# Reshaping a nanobody against a halobacterial kinase

The target is an adenylylsulfate kinase-like kinase from Halobacteria, and the binder is a 123-residue nanobody. Nothing here has been assayed: the structures and all effects on binding are model predictions.

Target sequence: MILVICGPPGAGKTTIATALADRLAARGEAVSLHHSDAFSSRTYEQLSNRARADPTDELTIVDGTFYKRHWQTQFRTLEDVRFVHVTASLETCLERNRTRAAPINEQGVHVVYREFAEPDAALEIDTDDCAVETAVDRIEDALEAWGWLADDA

Starting nanobody: QVQLQESGGGLVQAGGSLRLTCALSERDDDIDALGWFRQPPGKEREFVASLLLSGGITHYTDSVKGRFTISRDNAENTLYLQMNSLKTEDTAVYYCAAGEEVPLYSAERAGYWGQGTQVTVSS

Predicted complex (target, then binder):
Amino acid sequence: MILVICGPPGAGKTTIATALADRLAARGEAVSLHHSDAFSSRTYEQLSNRARADPTDELTIVDGTFYKRHWQTQFRTLEDVRFVHVTASLETCLERNRTRAAPINEQGVHVVYREFAEPDAALEIDTDDCAVETAVDRIEDALEAWGWLADDA
Amino acid sequence: QVQLQESGGGLVQAGGSLRLTCALSERDDDIDALGWFRQPPGKEREFVASLLLSGGITHYTDSVKGRFTISRDNAENTLYLQMNSLKTEDTAVYYCAAGEEVPLYSAERAGYWGQGTQVTVSS
């Protein structure tokens, strides 16, 4: 089971992914978390290889922009993949980028935001409209609805 | 896997010009940015210039603004650094670099490197 958390830089993907993984681990769930930022070359090939190597009865969370269509398509060739699209306004993404420990160039934020291929996500979360805890609650509810959290079996 | 090959380094007098060339062995749709870094004698590798492939947007370190120009020839799959008004402080090994997802702002973001070409600026 592979959950892709995608979205533009500064939308809150990594914060949400980490908080979700921490909450699920605290419940006793076996969860793997992979970040695109761990790689500097062949990033989405390496992410795909890591996700493929994880146990199929475990939840794998993958955090990356996925803004190019061919990265999204590459992951959709894997079994049991669903996308969560984390967004915010461009103004919010730029502001959060300015305050991070390692800001990216603002023109890079503009390019990724403008050229983001629609991921056909199973869940959309706008972090202008909700806090991290609420976003994690919504993802957890979706995982239960999909049968990926087998809480009641 | 893309490979990067620099050329055009050499010895030049202060005030002179050089043009560095970086040949990329193949196209890679995952690469978003190309750039130049340099390593002065006894110092760490530092950012010089970058070019975002989408939109052709360029960035320069302050010390080279107005003197250096990064450009590319998409048909030839080649990156250039035109270096004008060279100073002795520009003496370094110059590296071509490429990165994914973000502009090349730091060496940690670059996933692909050339072997380097020496530029020596004499007074």
């Amino acid at each position: 089971m592979i959950l892709v958390i995608c979205g533009p830089p500064g939308a809150g993907k990594t914060t949400i992914a980490t908080a979700l993984a921490d909450r699920l681990a605290a419940r006793g769930e076996a969860v793997s978390l992979h970040h695109s930022d761990a790689f500097s070359s062949r990033t989405y090939e390496q992410l795909s290889n890591r996700a493929r190597a994880d146990p199929t009865d475990e939840l794998t969370i993958v955090d990356g922009t996925f803004y190019k269509r061919h990265w999204q398509t590459q992951f959709r060739t894997l079994e049991d993949v669903r996308f969560v699209h984390v967004t915010a306004s461009l103004e919010t993404c730029l502001e959060r980028n300015r305050t991070r420990a390692a800001p990216i160039n603002e023109q890079g934020v503009h390019v990724v935001y403008r050229e983001f291929a629609e991921p056909d996500a199973a869940l959309e979360i706008d972090t202008d409209d909700c806090a991290v805890e609420t976003a994690v609650d919504r993802i957890e509810d979706a995982l239960e609805a999909w049968g990926w959290l087998a809480d009641d079996a | 896997q893309v490979q990067l090959q620099e050329s055009g380094g050499g010895l030049v007098q202060a005030g002179g010009s050089l043009r560095l060339t970086c040949a990329l062995s193949e196209r890679d749709d995952d690469i978003d940015a190309l750039g130049w870094f340099r390593q002065p004698p006894g110092k760490e590798r530092e950012f010089v210039a970058s070019l975002l492939l989408s939109g052709g947007i360029t960035h320069y370190t302050d010390s080279v603004k107005g003197r250096f120009t990064i450009s590319r020839d998409n048909a030839e799959n080649t990156l250039y650094l035109q270096m004008n008004s060279l100073k002795t402080e520009d003496t370094a090994v110059y590296y071509c670099a490429a990165g994914e997802e973000v502009p090349l702002y730091s060496a940690e973001r670059a996933g692909y490197w050339g072997q380097g070409t020496q530029v020596t600026v004499s007074s």

Numbering runs sequentially along each chain, without an antibody scheme.

All three of the nanobody's binding loops meet the kinase. In CDR1, D30 hydrogen-bonds to the target's H70 and W71, while D32 bonds to its Y67 and forms a salt bridge with its K68. In CDR2, L52 and I57 lean against target Q107, and S54 bonds to target E115. CDR3 stretches from the target's S40–Y44 segment to its N105.

Each design below adds swaps to the baseline, meaning the best design so far. Swaps are always in the nanobody.

## D30Y and E101N

The D30Y/E101N variant's predicted binding falls far below the baseline's. D30 had bonded to target H70 and W71, and E101 to target Y44 while lying against W71. The pair removes two negative charges around that tryptophan and adds a bulky ring. The model cannot place the variant reliably, so there are no new contacts to read.

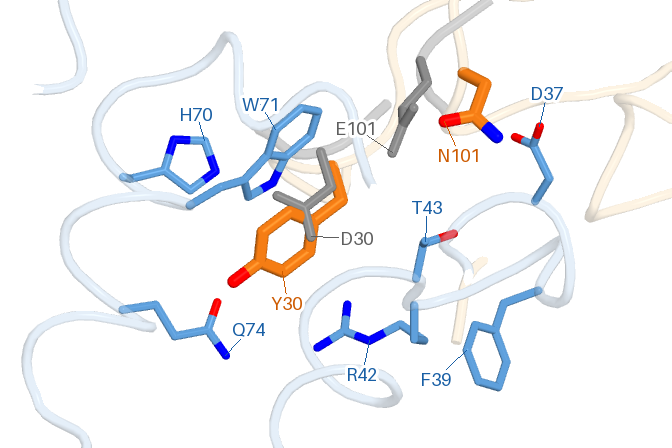
E101N and D30Y near target R42, T43, H70 and W71, with old side chains in gray, new ones in orange and target residues in blue. Dashes in these pictures mark polar contacts in a single prediction; the text goes by what most predictions agree on, which may be fewer bonds.

## V102P and P103Y

V102P with P103Y may make the nanobody a more potent binder, and the model's preference makes this the new baseline. V102 only grazed target I104, whereas P102 nestles against target G108, V111 and V112. Y103 trades the old proline's contact with target N105 for I104 and G108.

Both rings plausibly suit this largely nonpolar patch, enough to outweigh E101 losing target Y44 and D30 no longer lying against target W71.

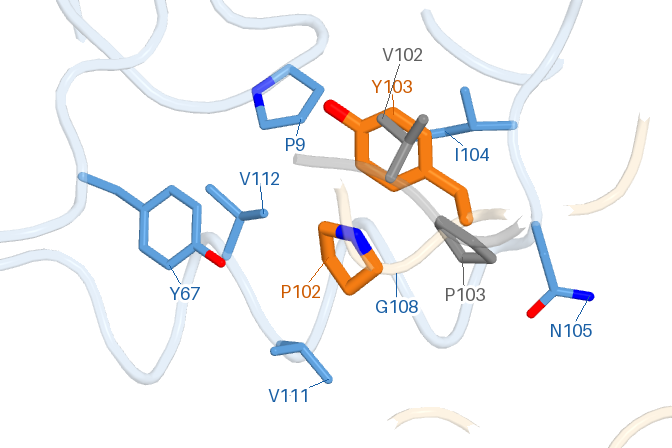
P103Y and V102P beside target I104, N105, G108, V111 and V112.

## D29L and G111R

Against the new baseline, D29L with G111R sharply lowers predicted affinity, and no dependable pose emerges. D29 had bonded to target K68 through its backbone, which leucine could also do, though without a complementary charge. G111 sat at the edge of target S40 and S41, where a long arginine may not fit. Either swap could be responsible.

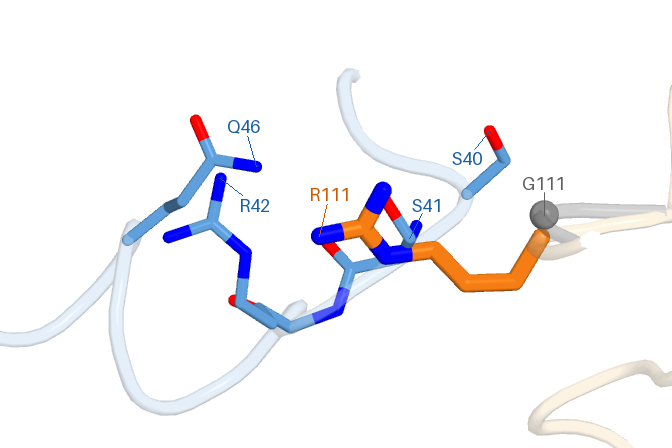
G111R laid onto the earlier design's pose, near target S40, S41 and R42.

## D30K and L52V

The model suggests that D30K and L52V leave affinity much lower than before, with the binding geometry unresolved. Lysine reverses the charge of the aspartate that bonded to target H70 and W71, and target K68 nearby could repel it. Valine shortens the side chain that rested on target Q107.

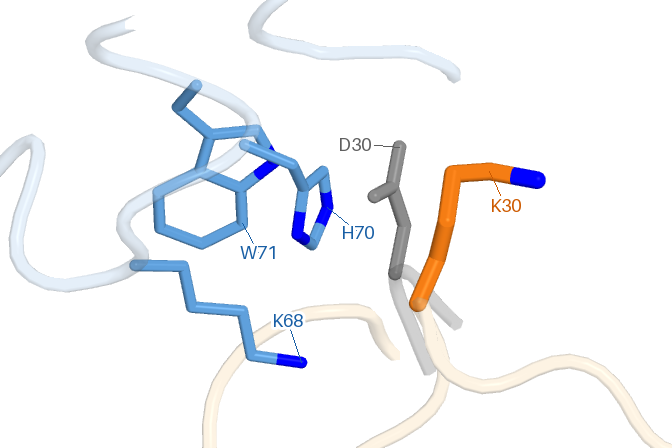
D30K near target K68, H70 and W71.

## L52V and H59N

The L52V/H59N variant's computed binding roughly matches the baseline's, and it is not kept. V52 loses target Q107 and only brushes V111, but N59 bonds to Q107, which the histidine hardly reached. The nanobody's R109 also gains a bond to the target's F39 backbone.

Since L52V is tolerated here, D30K looks the likelier cause of the previous drop, although N59 could be compensating.

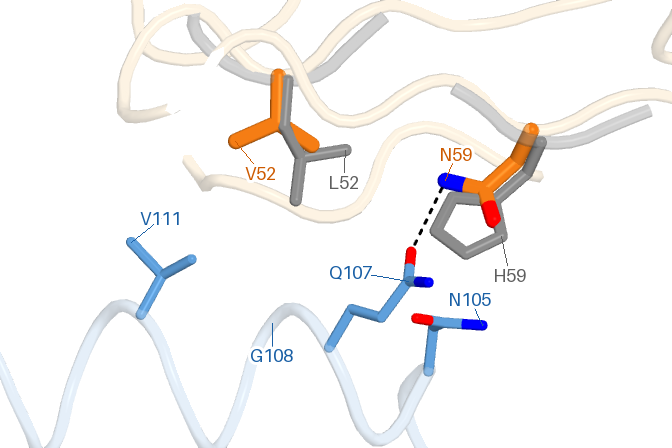
L52V and H59N beside target N105, Q107 and V111.

## D32G and Y105W

D32G with Y105W is predicted to leave the binder about equally potent, so the baseline stands. Glycine gives up both the bond to target Y67 and the salt bridge to K68. W105 keeps the tyrosine's contact with target N105 and extends to I104.

Elsewhere, the nanobody's D30, S54 and P102 add contacts with target W71, R114 and Y67, respectively. Gains may offset losses, but the salt bridge appears dispensable.

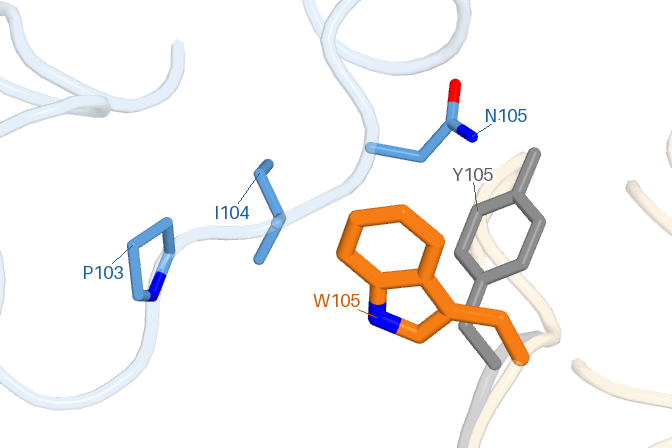
Y105W next to target P103, I104 and N105.

## E100S and R109S

E100S with R109S cuts modelled affinity far below the baseline and leaves the pose uncertain. E100 had rested on target S41, bonding to the backbone of R42 and T43 and to the T43 side chain. Serine is probably too short to replace that network.

Removing R109 might have eased repulsion from the target's R100, but any such benefit is invisible in this pair.

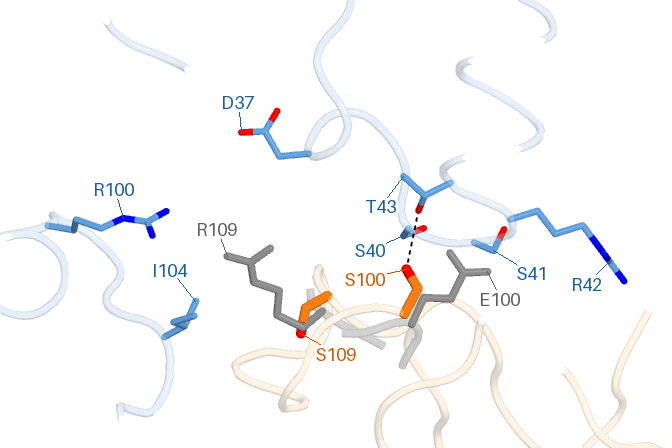
E100S and R109S near target S41, R42, T43 and R100.

## D30L and I57F

According to the model, D30L and I57F leave affinity far lower than before. L30 lies against target H70 and W71 and makes a backbone bond to K68, but its side chain cannot form the aspartate's hydrogen bonds. F57 contacts target Q107 much as isoleucine did.

New bonds from S54 to target R114 and from G111 to target S40 do not rescue it. Tyrosine, lysine and leucine at position 30 have all accompanied large drops, suggesting a need for a small hydrogen-bond acceptor.

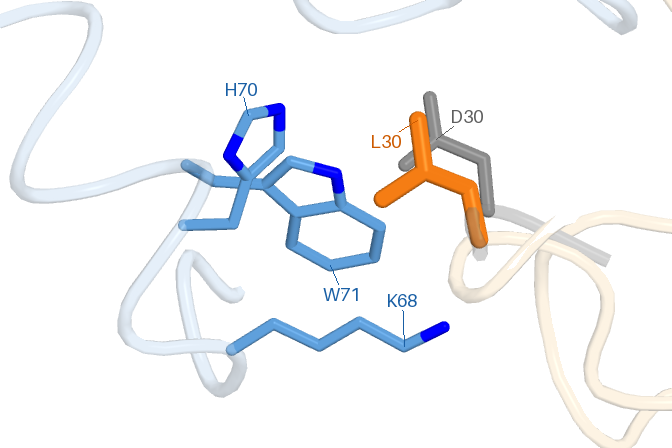
D30L beside target K68, H70 and W71.

## D32Q and H59Q

The D32Q/H59Q variant's predicted binding parallels the baseline's, so neither swap carries forward. Q32 still bonds to target Y67 and rests against K68 without a salt bridge. Q59 turns a faint contact with target N105 into a hydrogen bond.

The nanobody's P102 gains contact with target Y67, while D29 loses its backbone bond to target K68. The exchanges seem to cancel.

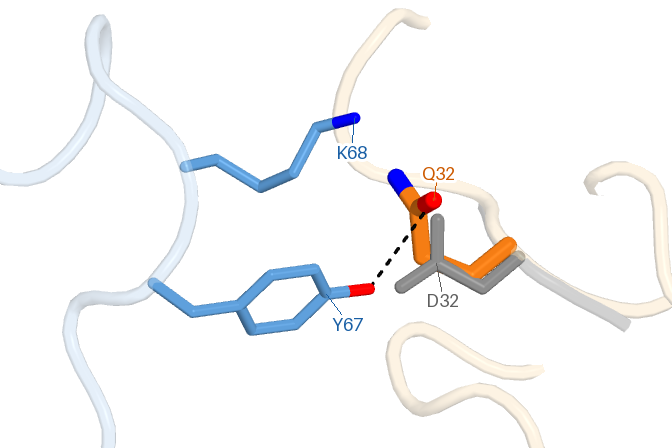
D32Q alongside target Y67 and K68.

## D32S and Y105D

D32S with Y105D is expected to render the binder more potent, and this design becomes the baseline. Serine's small hydroxyl side chain bonds to both target Y67 and K68, with no charge needed. D105 replaces a ring lying against target N105 with a bond to that residue's backbone. P102 also settles against target Y67.

Short polar groups may fit these spots neatly, though the swaps cannot be credited separately.

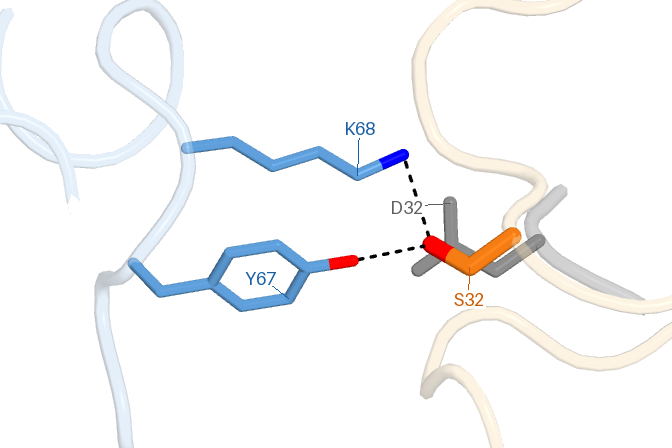
D32S with target Y67 and K68.

## S54A and Y112R

Relative to the updated baseline, S54A with Y112R lowers predicted affinity steeply. S54 had touched target V111 and bonded to R114 and E115; without the hydroxyl, alanine only skims V111 and E115.

Y112 had lain against target S41 and bonded to the R42 backbone. Arginine hardly reaches R42 and brings a like charge toward it. Losing polar anchors in two places plausibly explains the drop.

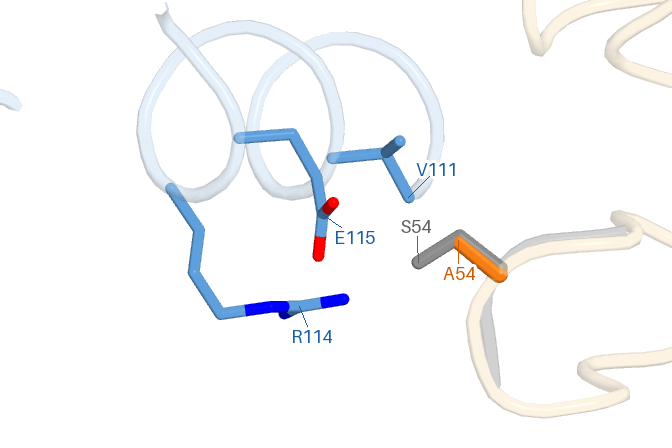
S54A facing target V111, R114 and E115.

## P102V and R109K

The model puts affinity with P102V and R109K far lower than before. Returning to valine keeps target G108 and V112 but loses Y67 and V111. R109, which in this baseline bonds to the target's A102 backbone and lies along its I104, becomes a lysine with no lasting contact.

Both swaps look mild, yet proline's rigidity and arginine's broad hydrogen-bonding tip may be hard to replace.

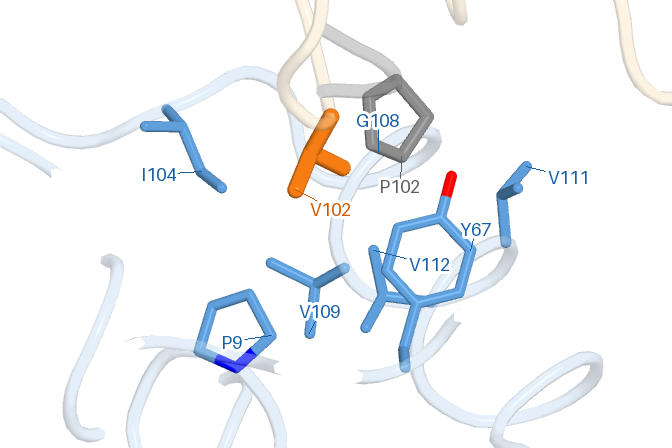
P102V among target Y67, G108, V111 and V112.

## P102L and Y103W

The P102L/Y103W variant's computed binding badly underperforms the baseline. L102 holds on to target Y67 and V112 but loses G108 and V111. W103 keeps target I104 and also loses G108, while the nanobody's Y112 drops its bond to the target's R42 backbone.

Larger nonpolar side chains cover less of the patch here, suggesting that shape matters more than bulk.

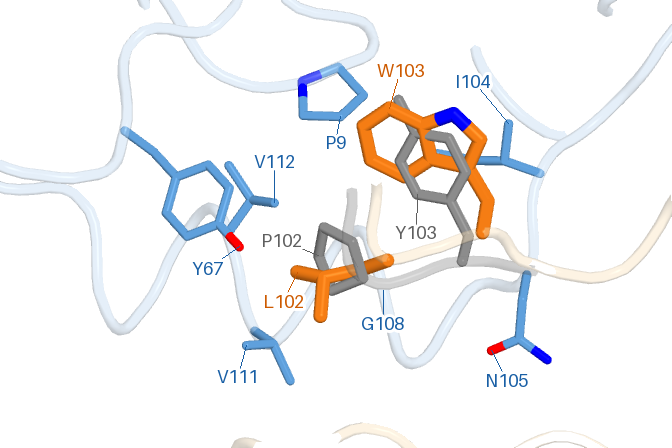
P102L and Y103W around target Y67, I104, G108, V111 and V112.

## I31Q and A110L

I31Q with A110L may render the binder much less potent, by the model's estimate. I31 had a backbone bond to target K68, which Q31 only grazes, although D30 gains such a bond instead. Position 110 stays marginal to target S40, and the nanobody's L104 gains contact with target N105. These small shifts do not explain so large a drop.

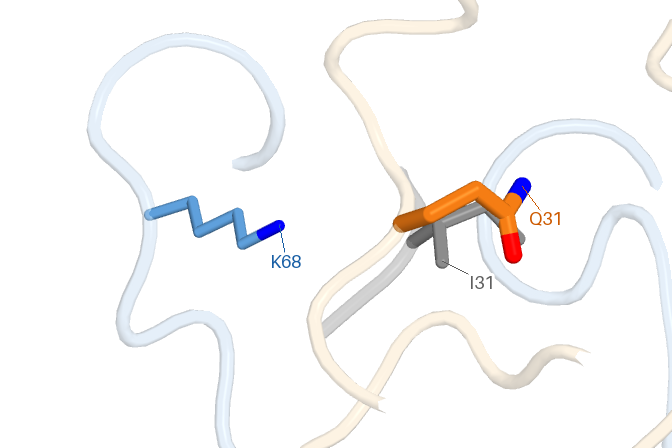
I31Q near target K68.

## G56D and E101L

G56D with E101L raises predicted affinity, and both swaps join the baseline. Position 56 makes no steady target contact before or after. E101 had been only loosely near target Y44, T65, Y67 and W71, whereas L101 sits against the rings of Y67 and W71.

A nonpolar side chain probably suits these aromatics better than a charged one, which also fits the poor showing with polar asparagine. An indirect contribution from D56 remains possible.

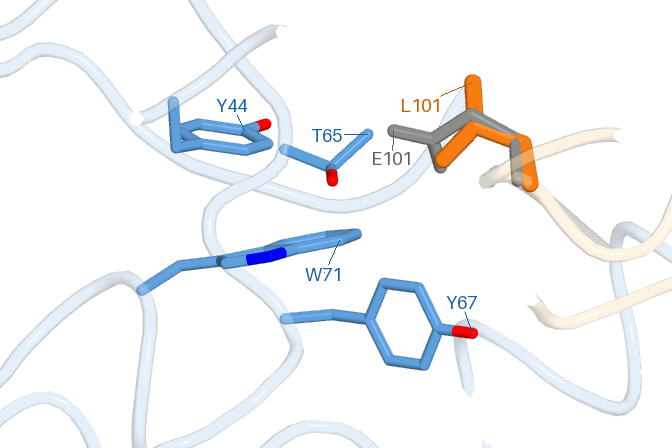
E101L among target Y44, T65, Y67 and W71.

## S54A and G111Y

The model suggests that S54A and G111Y leave affinity far lower than before, and it finds no trustworthy pose. Alanine again removes the hydroxyl that bonded to target R114 and E115. Tyrosine, like arginine earlier, puts bulk where glycine skirted target S40 and S41. Both positions recur in large drops, but neither has been tested alone.

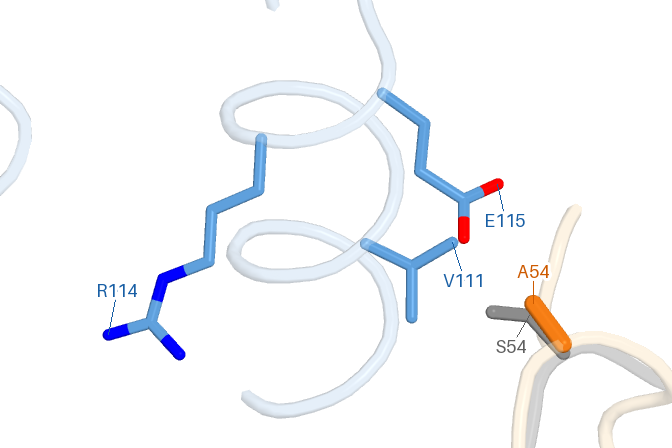
S54A near target V111, R114 and E115.

## I57L and Y103E

The I57L/Y103E variant's predicted binding trails the baseline by a wide margin. L57 keeps the contact with target Q107. Y103 had covered target P9, I104 and G108, while E103 retains only I104 and shifts toward N105.

The neighbors suffer too: L101 loses target Y67 and W71, and P102 loses Y67. The tyrosine may help seat this whole stretch of CDR3.

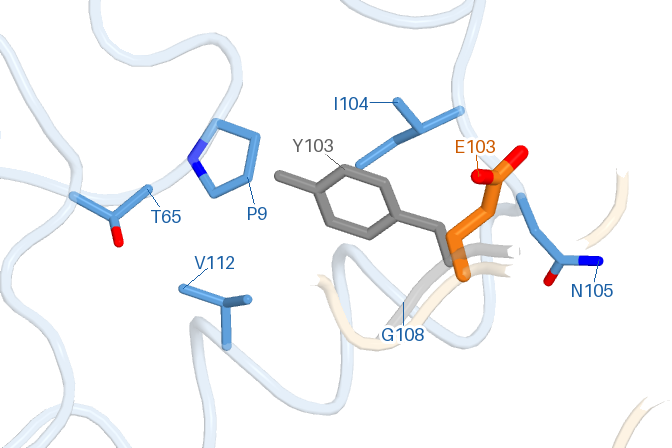
Y103E beside target P9, I104, N105 and G108.

## The best design

The best design is the one completed by G56D and E101L, which also carries D32S, V102P, P103Y and Y105D. Its predicted binding is far better than the starting nanobody's, and the model is confident in its interface.

Final nanobody: QVQLQESGGGLVQAGGSLRLTCALSERDDDISALGWFRQPPGKEREFVASLLLSGDITHYTDSVKGRFTISRDNAENTLYLQMNSLKTEDTAVYYCAAGELPYLDSAERAGYWGQGTQVTVSS

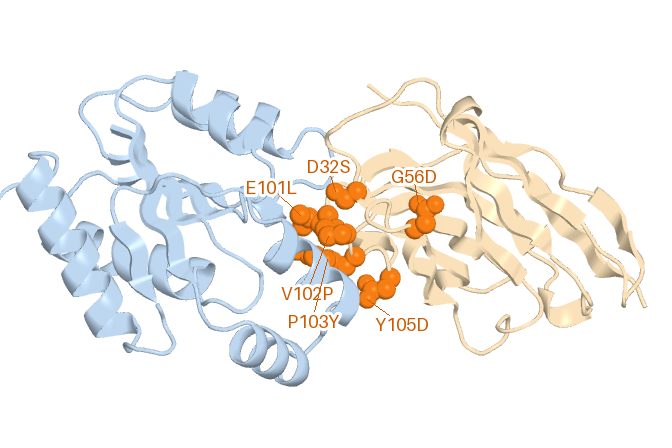
The whole final complex, with the target in pale blue, the nanobody in pale orange and side chains that differ from the start as orange spheres.

## What this kinase wants from a binder

The predictions favor a closely fitted nonpolar center in CDR3: leucine at 101 against target Y67 and W71, proline at 102 against target Y67, G108, V111 and V112, and tyrosine at 103 across target P9, I104 and G108.

Around it, they favor polar anchors. D30 bonds to target H70 and W71, S32 to Y67 and K68, and S54 to R114 and E115. E100 and Y112 hold the target's S41–T43 segment, while D105 and R109 bond to its backbone at N105 and A102. Positions 32, 52, 59 and 105 appear more forgiving than the rest.

The predictions argue against replacing D30, shortening E100 or R109, removing the hydroxyl at 54, adding bulk at 102, 103 or 111, and putting a charge at 103 or 112. Because every swap came with a partner, these position-by-position preferences remain inferences.